# Designing a nanobody against an anti-sigma factor antagonist

The target is an anti-sigma factor antagonist from Nocardioides.

Target sequence: MSPAESDPTPDEALSFDVSIGERACVISATGDIDITTAERLRTRLLELADEGHVNQVLAFEGDVFLDSVGLGALVSIRRRLHVLGGALVLACSNDVVLRLLRLTSLDKVVAVHPTVEEALDREFAG

Starting nanobody, numbered sequentially along its chain: QVQLQESGGGLVQPGGSLRLSCAASGRGFSMFTMGWFRQAPGKGREFVASITGFESKTDYTDSVKGRFTISRDNAKNTMYLQMNNLKPEDTATYYCARSDGYGRFRYAEEFPHWGQGTQVTVSS

A model of the two together, with the target as the first chain:
């Protein structure tokens, strides 16, 4: 009880934060996107979509791990956003993650840009 | 949970300068539009300046334009307000505020997170 009362920490395995904007919302993720965390990420992003935020930039910050369960979650989110008339775009400069996206061909169905600013300008210009 | 703490207020003579700082806790500082508001006794909170998330675009109320400069250091989770050529009408409690978005914001209701305030008094 007492260790968390003044500054509750997020789940150490995955942290993410959301910033809302006119063109899209931006979700910044750090940590593991795997069987233990993927449902929490998917649930949050789909809740945002149900609230009308159907254009989403998912930004991978710092050290990010992404396995096949995490990739499945991203595919699921992308599919739902597409049905709603929106899009999922990734912002990522992490070479390990970029290689995984290429190996799995997710980069062929989801646009990937090195920064959030570039993703917003290229995919969701006003 | 974000916590915001202002510092740098004080008493200064007309024409003087002060620099206010706002230290923010929590993750993702760079993603959020930040703002400065002020409140003189008996008045509502007035927009002073804002700086957007990501692109750091700035906005100012007319009465401070050219005299005040808002900036941010995302590595230090800190926002600043450099106040030059201070006037008695700048006397107020200055509040740091953070939005939950990255847009250009000017209205207090667009900023759900607030600091405690720091007093700036401009008097001879």
């Amino acid at each position: 009880m007492s260790p968390a009362e003044s500054d509750p920490t997020p789940d150490e395995a995955l942290s993410f934060d959301v910033s809302i904007g006119e063109r899209a919302c931006v979700i910044s993720a750090t940590g593991d996107i795997d069987i233990t965390t993927a449902e929490r990420l998917r649930t949050r992003l789909l809740e945002l979509a149900d609230e009308g935020h159907v254009n989403q930039v998912l930004a991978f910050e710092g050290d990010v791990f992404l396995d096949s369960v995490g990739l499945g979650a991203l595919v699921s989110i992308r599919r739902r956003l597409h049905v709603l008339g929106g899009a999922l775009v990734l912002a990522c400069s992490n070479d390990v993650v970029l290689r995984l996206l290429r190996l799995t061909s997710l980069d062929k169905v989801v646009a990937v840009h090195p920064t959030v600013e570039e993703a917003l300008d290229r995919e969701f210009a006003g | 949970q974000v916590q915001l703490q202002e510092s740098g207020g004080g008493l200064v003579q007309p024409g003087g300068s002060l620099r206010l700082s706002c230290a923010a806790s929590g993750r993702g500082f760079s993603m959020f539009t930040m703002g400065w508001f002020r409140q003189a006794p008996g008045k509502g909170r007035e927009f002073v300046a804002s700086i957007t998330g990501f692109e750091s675009k700035t906005d100012y109320t007319d009465s401070v334009k050219g005299r005040f400069t808002i900036s941010r250091d995302n590595a230090k989770n800190t926002m600043y307000l450099q106040m030059n050529n201070l006037k008695p009408e700048d006397t107020a409690t200055y509040y740091c505020a953070r939005s939950d978005g990255y847009g250009r914001f000017r209205y207090a209701e667009e900023f759900p997170h607030w600091g405690q305030g720091t007093q700036v008094t401009v008097s001879s």

All structures and binding effects described here are computed predictions, not experimental results.

## CDR3 and the target strand

Round 1. The binder's Gly101 grazes target Ser19 and Ile20. Its Tyr102 lies against Ser19, Ile20, Gly21, Val26 and Leu120, hydrogen bonding to Ser19 and the backbones of Ile20 and Ala24. What does Gly101Thr + Tyr102Ser do?

Prediction: The effect is strongly negative, with no reliable pose, so the starting design stays. Losing the ring, crowding position 101, or both could be responsible.

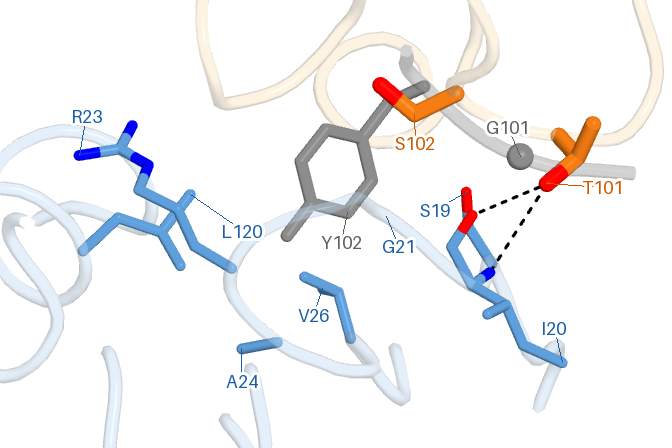
Gly101Thr + Tyr102Ser near target Ser19, Ile20 and Val26, with old side chains gray, new ones orange and target residues blue. Throughout, dashed lines are the polar contacts of just the one model drawn; only those that persist from model to model count as bonds in the text.

## CDR1 along the strands

Round 2. Binder Arg27 rests on target Ser15 and Asp17, forming a salt bridge with the latter. How does Arg27Ile fare?

Prediction: It is beneficial and is carried forward. Ile27 contacts Ser15, Phe16 and Asp17, while binder Phe32 now also reaches Asp17. Compact, nonpolar packing seems to be worth more here than the salt bridge.

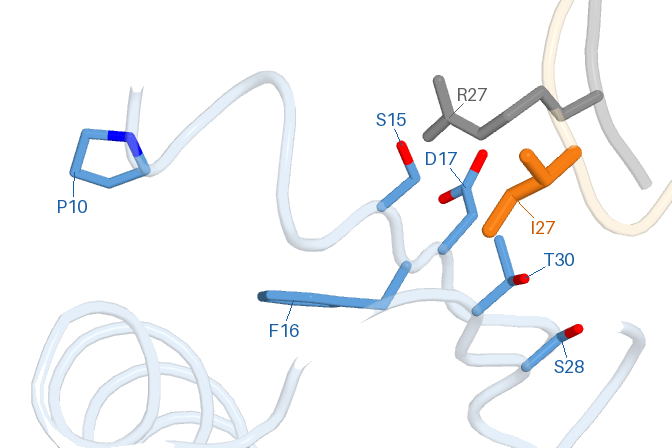
Arg27Ile beside target Ser15, Phe16 and Asp17.

Round 3. Starting from that Ile27, and with binder Phe32 lying on target Asp17, Val18 and Ser19, what follows from Ile27Leu + Phe32Tyr?

Prediction: The pair is deleterious and is dropped. Leu27 only brushes Ser15 and Asp17. Tyr32 touches Ser19 and hydrogen bonds to the Val18 backbone, while binder Met31 loses Val26. The new bond may not repay the looser packing, though neither change is tested alone.

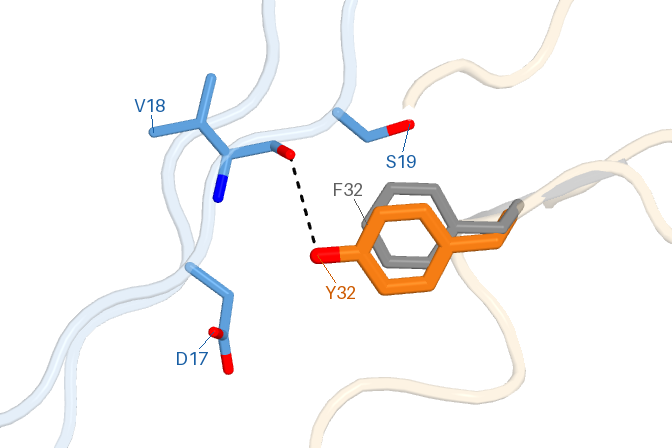
Phe32Tyr beside target Asp17, Val18 and Ser19.

Round 4. Binder Met31 spreads over target Asp17, Val18, Ser19, Val26 and Ser28, and its backbone hydrogen bonds to Ser19. What is the effect of Met31Ile?

Prediction: Strongly negative, with no dependable pose, and the change is discarded. Isoleucine is also hydrophobic, but it is shorter and branches near the backbone, so it probably cannot follow the surface as flexible methionine does.

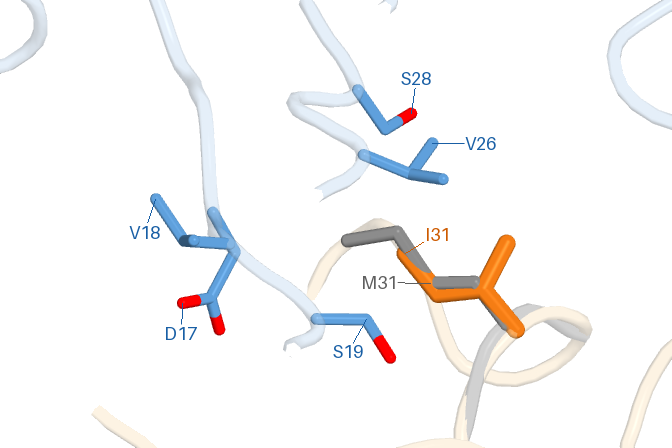
Met31Ile overlaid on the earlier pose, near target Ser19, Val26 and Ser28.

## The target helix and the CDR3 backbone

Round 5. Binder Glu55 sits near target Asp121 without a lasting contact, and binder Asp100 makes a backbone-to-backbone hydrogen bond with target Ile20. What about Glu55Arg + Asp100Arg?

Prediction: The effect is positive, making this the best design so far. Arg55 leans on Glu117 and forms a salt bridge with Asp121, Arg100 keeps the backbone bond, and binder Phe54 gains target Leu120. Turning repulsion into attraction at the acidic helix is a plausible reason, but either change could contribute.

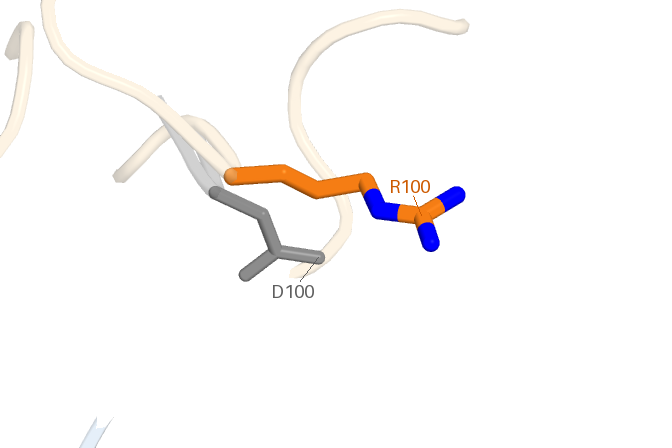
Asp100Arg, with no target residue close enough to be drawn.

Round 6. Binder Gly101 still makes only glancing contact with target Ser19 and Ile20. What happens with Gly101Asn?

Prediction: It is strongly deleterious and is not kept, with no trustworthy pose emerging. A residue with little contact can still matter: the loop may need glycine's small size or unusual backbone angles to lie against the strand.

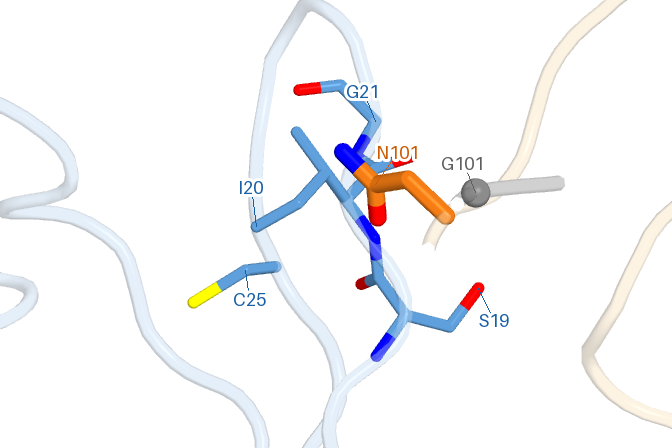
Gly101Asn overlaid on the earlier pose, near target Ser19, Ile20 and Gly21.

## CDR1 and CDR2 across the strands and helix

Round 7. In the best design so far, binder Ile27 contacts target Ser15, Phe16, Ser28 and Thr30, and Met31 retains its contacts from round 4. How does Ile27Arg + Met31Ile compare?

Prediction: A large negative effect and an unresolved pose rule the pair out. It reverses a helpful change and repeats a harmful one, so both may contribute.

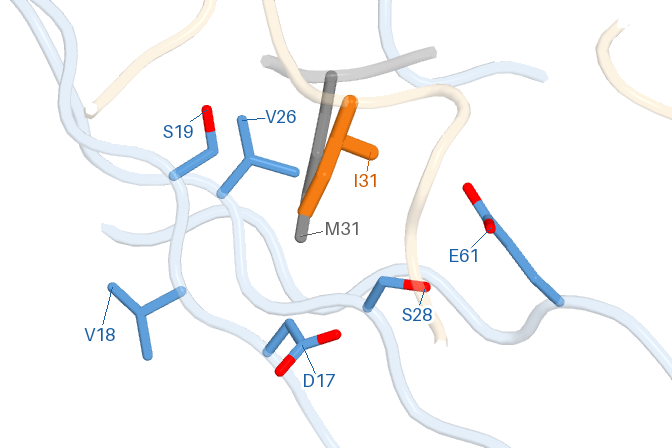
Met31Ile near target Asp17, Ser19, Val26 and Ser28.

Round 8. Binder Phe54 covers target Val26, Val116, Glu117 and Leu120, sharing Val26 with Met31. What comes of Met31Ile + Phe54Ile?

Prediction: This combination is strongly deleterious and is set aside. Ile31 keeps the Ser19 hydrogen bond but touches only Ser19 and Val26, and Ile54 touches only Glu117. Binder Ile27 gains Asp17, and Arg55 adds a salt bridge to Glu117, apparently too little to offset the lost packing.

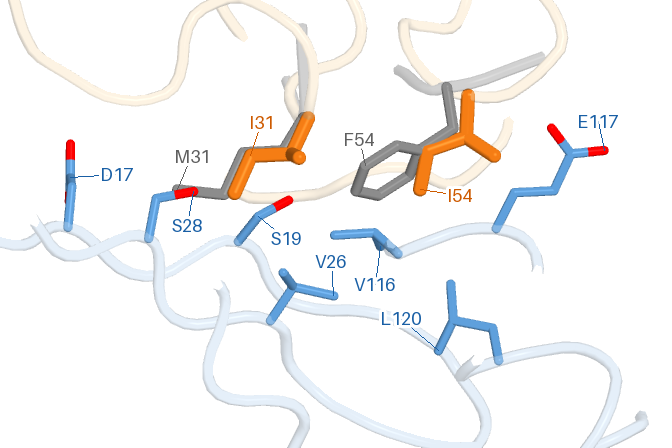
Met31Ile + Phe54Ile near target Ser19, Val26, Val116 and Glu117.

Round 9. Met31 still spans target Asp17, Val18, Ser19, Val26 and Ser28. What does Met31Ile do alone, now that the binder carries Arg55 and Arg100?

Prediction: The effect is strongly negative, so methionine stays. Ile31 holds Ser19 and Val26 but gives up Asp17, Val18 and Ser28. Binder Phe54 loses Val26, although Arg55 gains the Glu117 salt bridge. Met31Ile alone thus suffices for a large loss, and round 8 says little about Phe54Ile.

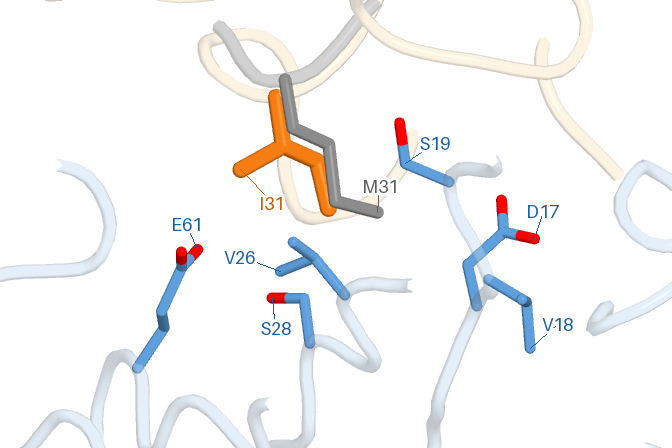
Met31Ile among target Asp17, Val18, Ser19, Val26 and Ser28.

Round 10. Binder Phe32 rests on target Asp17, Val18 and Ser19, while Arg55 touches Glu117 and pairs with Asp121. Where does Phe32Tyr + Arg55Lys lead?

Prediction: To a large negative effect, and neither change is kept. Tyr32 contacts Val18 and Ser19 and hydrogen bonds to Asp17 and the Val18 backbone. Lys55 keeps the Asp121 salt bridge but loses Glu117. Burying a hydroxyl or giving up arginine's broad tip may be costly, but the contacts do not clearly explain so large a loss.

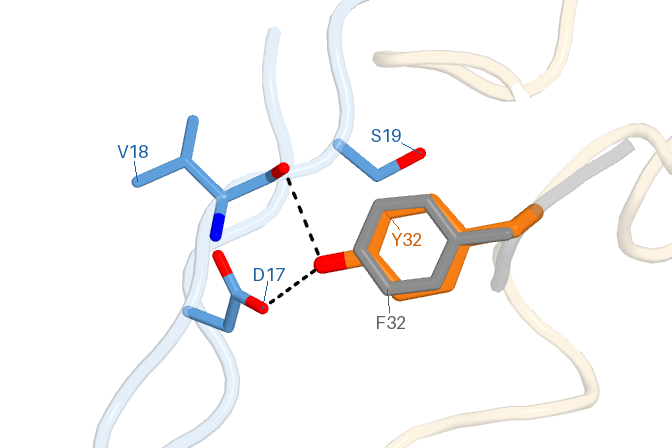
Phe32Tyr with target Asp17, Val18 and Ser19.

## The target helix and the Gly21–Glu22 loop

Round 11. Binder Phe54 lies on target Val26, Val116, Glu117 and Leu120, whereas binder Gly103 has no persistent contact. What is the effect of Phe54Ile + Gly103Glu?

Prediction: The pair is beneficial and becomes the best design so far. Ile54 keeps Val116 and Glu117, and Arg55 adds a salt bridge to Glu117. Glu103 settles against Gly21 and Glu22, hydrogen bonding to the Glu22 backbone. The extended interface may outweigh the repulsion between these glutamates, though the credit cannot be divided between the changes.

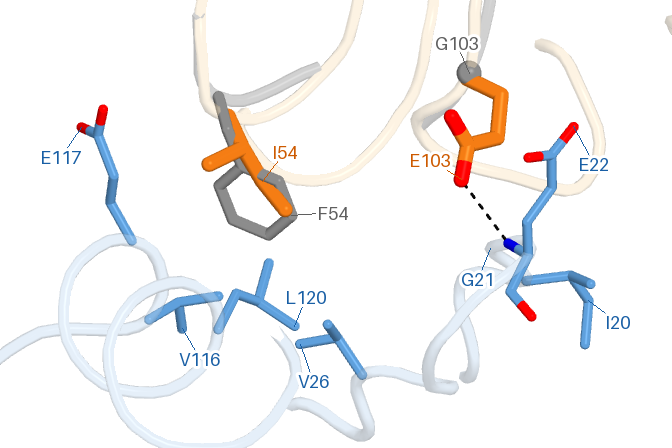
Phe54Ile + Gly103Glu near target Gly21, Glu22, Val116 and Glu117.

## Around target Asp17 and Ile20

Round 12. Binder Ile27 now contacts target Ser15, Phe16, Ser28, Ala29 and Thr30, and binder Arg98 forms a salt bridge with Asp17. How does Ile27Phe + Arg98Leu fare?

Prediction: It is strongly deleterious, yields no credible pose and is dropped. The ring may be too bulky for position 27, and leucine cannot balance the charge of Asp17. Either could explain the result.

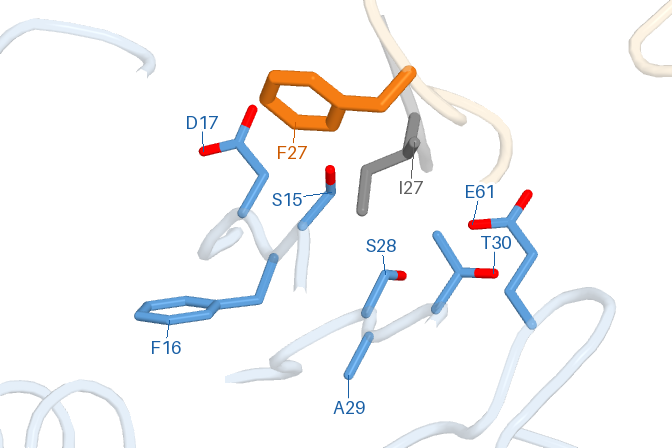
Ile27Phe overlaid on the earlier pose, near target Ser15, Phe16, Ser28 and Thr30.

Round 13. Binder Arg100 holds target Ile20 backbone to backbone, and Gly101 skims Ser19 and Ile20. What does Arg100Tyr + Gly101Asp do?

Prediction: The effect is strongly negative, the pose is uncertain, and the pair is discarded. As in rounds 1 and 6, replacing Gly101 is a likely cause, which leaves the effect of Tyr100 unknown.

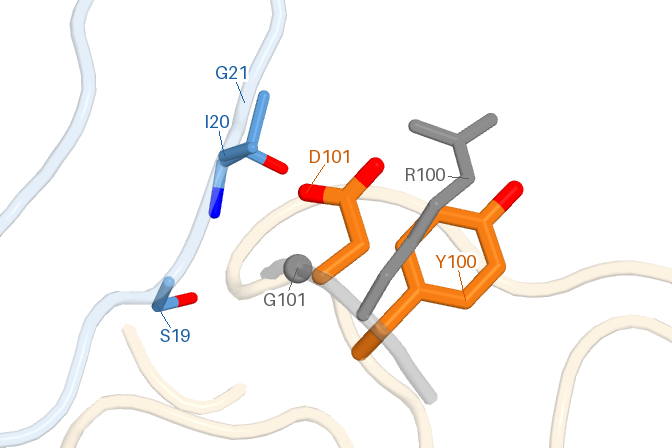
Arg100Tyr + Gly101Asp near target Ser19, Ile20 and Gly21.

## From the helix to the target loop

Round 14. Binder Arg55 forms salt bridges with target Glu117 and Asp121, while Glu103 touches Gly21 and Glu22 and bonds to the Glu22 backbone. What follows from Arg55Asn + Glu103Leu?

Prediction: With a large negative effect and no settled pose, neither change is adopted. Asparagine cannot form salt bridges, and leucine's side chain cannot hydrogen bond, so polar anchors may be lost on both sides.

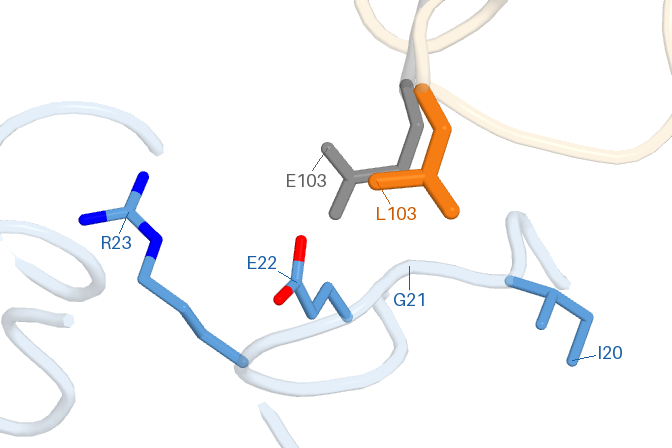
Glu103Leu near target Gly21, Glu22 and Arg23.

Round 15. Binder Tyr102 retains its round 1 contacts, reaching from target Ser19 and Ile20 to Val26 and Leu120. What about Tyr102Lys?

Prediction: This change alone is strongly deleterious, leaves no reliable pose and is not kept. A slender, charged side chain probably cannot replace a ring that covers nonpolar surface and presents a hydroxyl toward Ala24. Serine in round 1 would lack that coverage too.

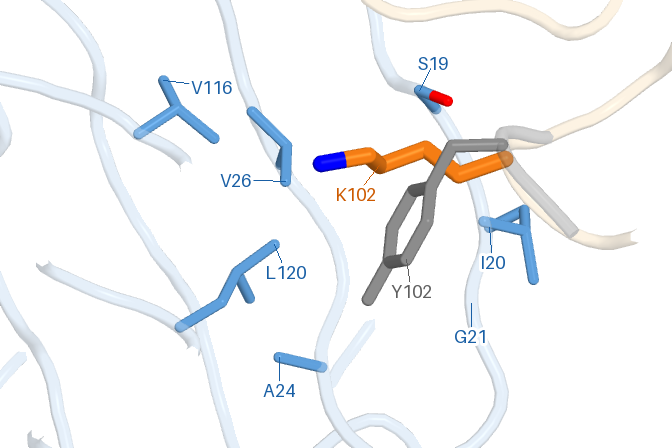
Tyr102Lys overlaid on the earlier pose, near target Ile20, Ala24, Val26 and Leu120.

## What this target wants from a binder

The best design overall comes from round 11 and carries Arg27Ile + Phe54Ile + Glu55Arg + Asp100Arg + Gly103Glu. It is predicted to bind far better than the starting nanobody, with a confidently modelled interface.

Final sequence: QVQLQESGGGLVQPGGSLRLSCAASGIGFSMFTMGWFRQAPGKGREFVASITGIRSKTDYTDSVKGRFTISRDNAKNTMYLQMNNLKPEDTATYYCARSRGYERFRYAEEFPHWGQGTQVTVSS

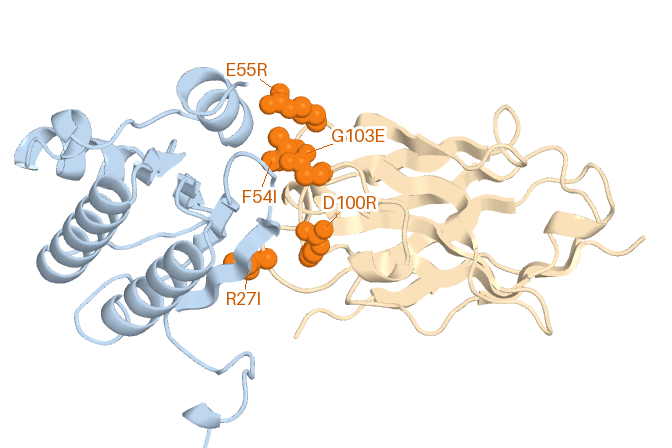
The whole final complex, with the target pale blue, the binder pale orange and side chains that differ from the start as orange spheres.

Along the target strand from Ser15 to Ile20 and its neighbor bearing Val26 and Ser28, the predictions favor closely fitted nonpolar side chains: branched isoleucine at binder position 27, flexible methionine at 31 and phenylalanine at 32. In CDR3 they favor glycine at 101 and tyrosine at 102, with the backbones of 100 and 102 bonding to target Ile20.

Changes made in pairs suggest, less firmly, arginine at binder position 55 for target Glu117 and Asp121, arginine at 98 for Asp17, and a hydrogen-bonding glutamate at 103 for the Glu22 backbone. Isoleucine can serve at 54 against Val116.

The predictions argue most clearly against Met31Ile, a side chain at 101 and loss of the Tyr102 ring. Phe32Tyr also warrants caution, since both designs containing it fare worse despite its added hydrogen bonding.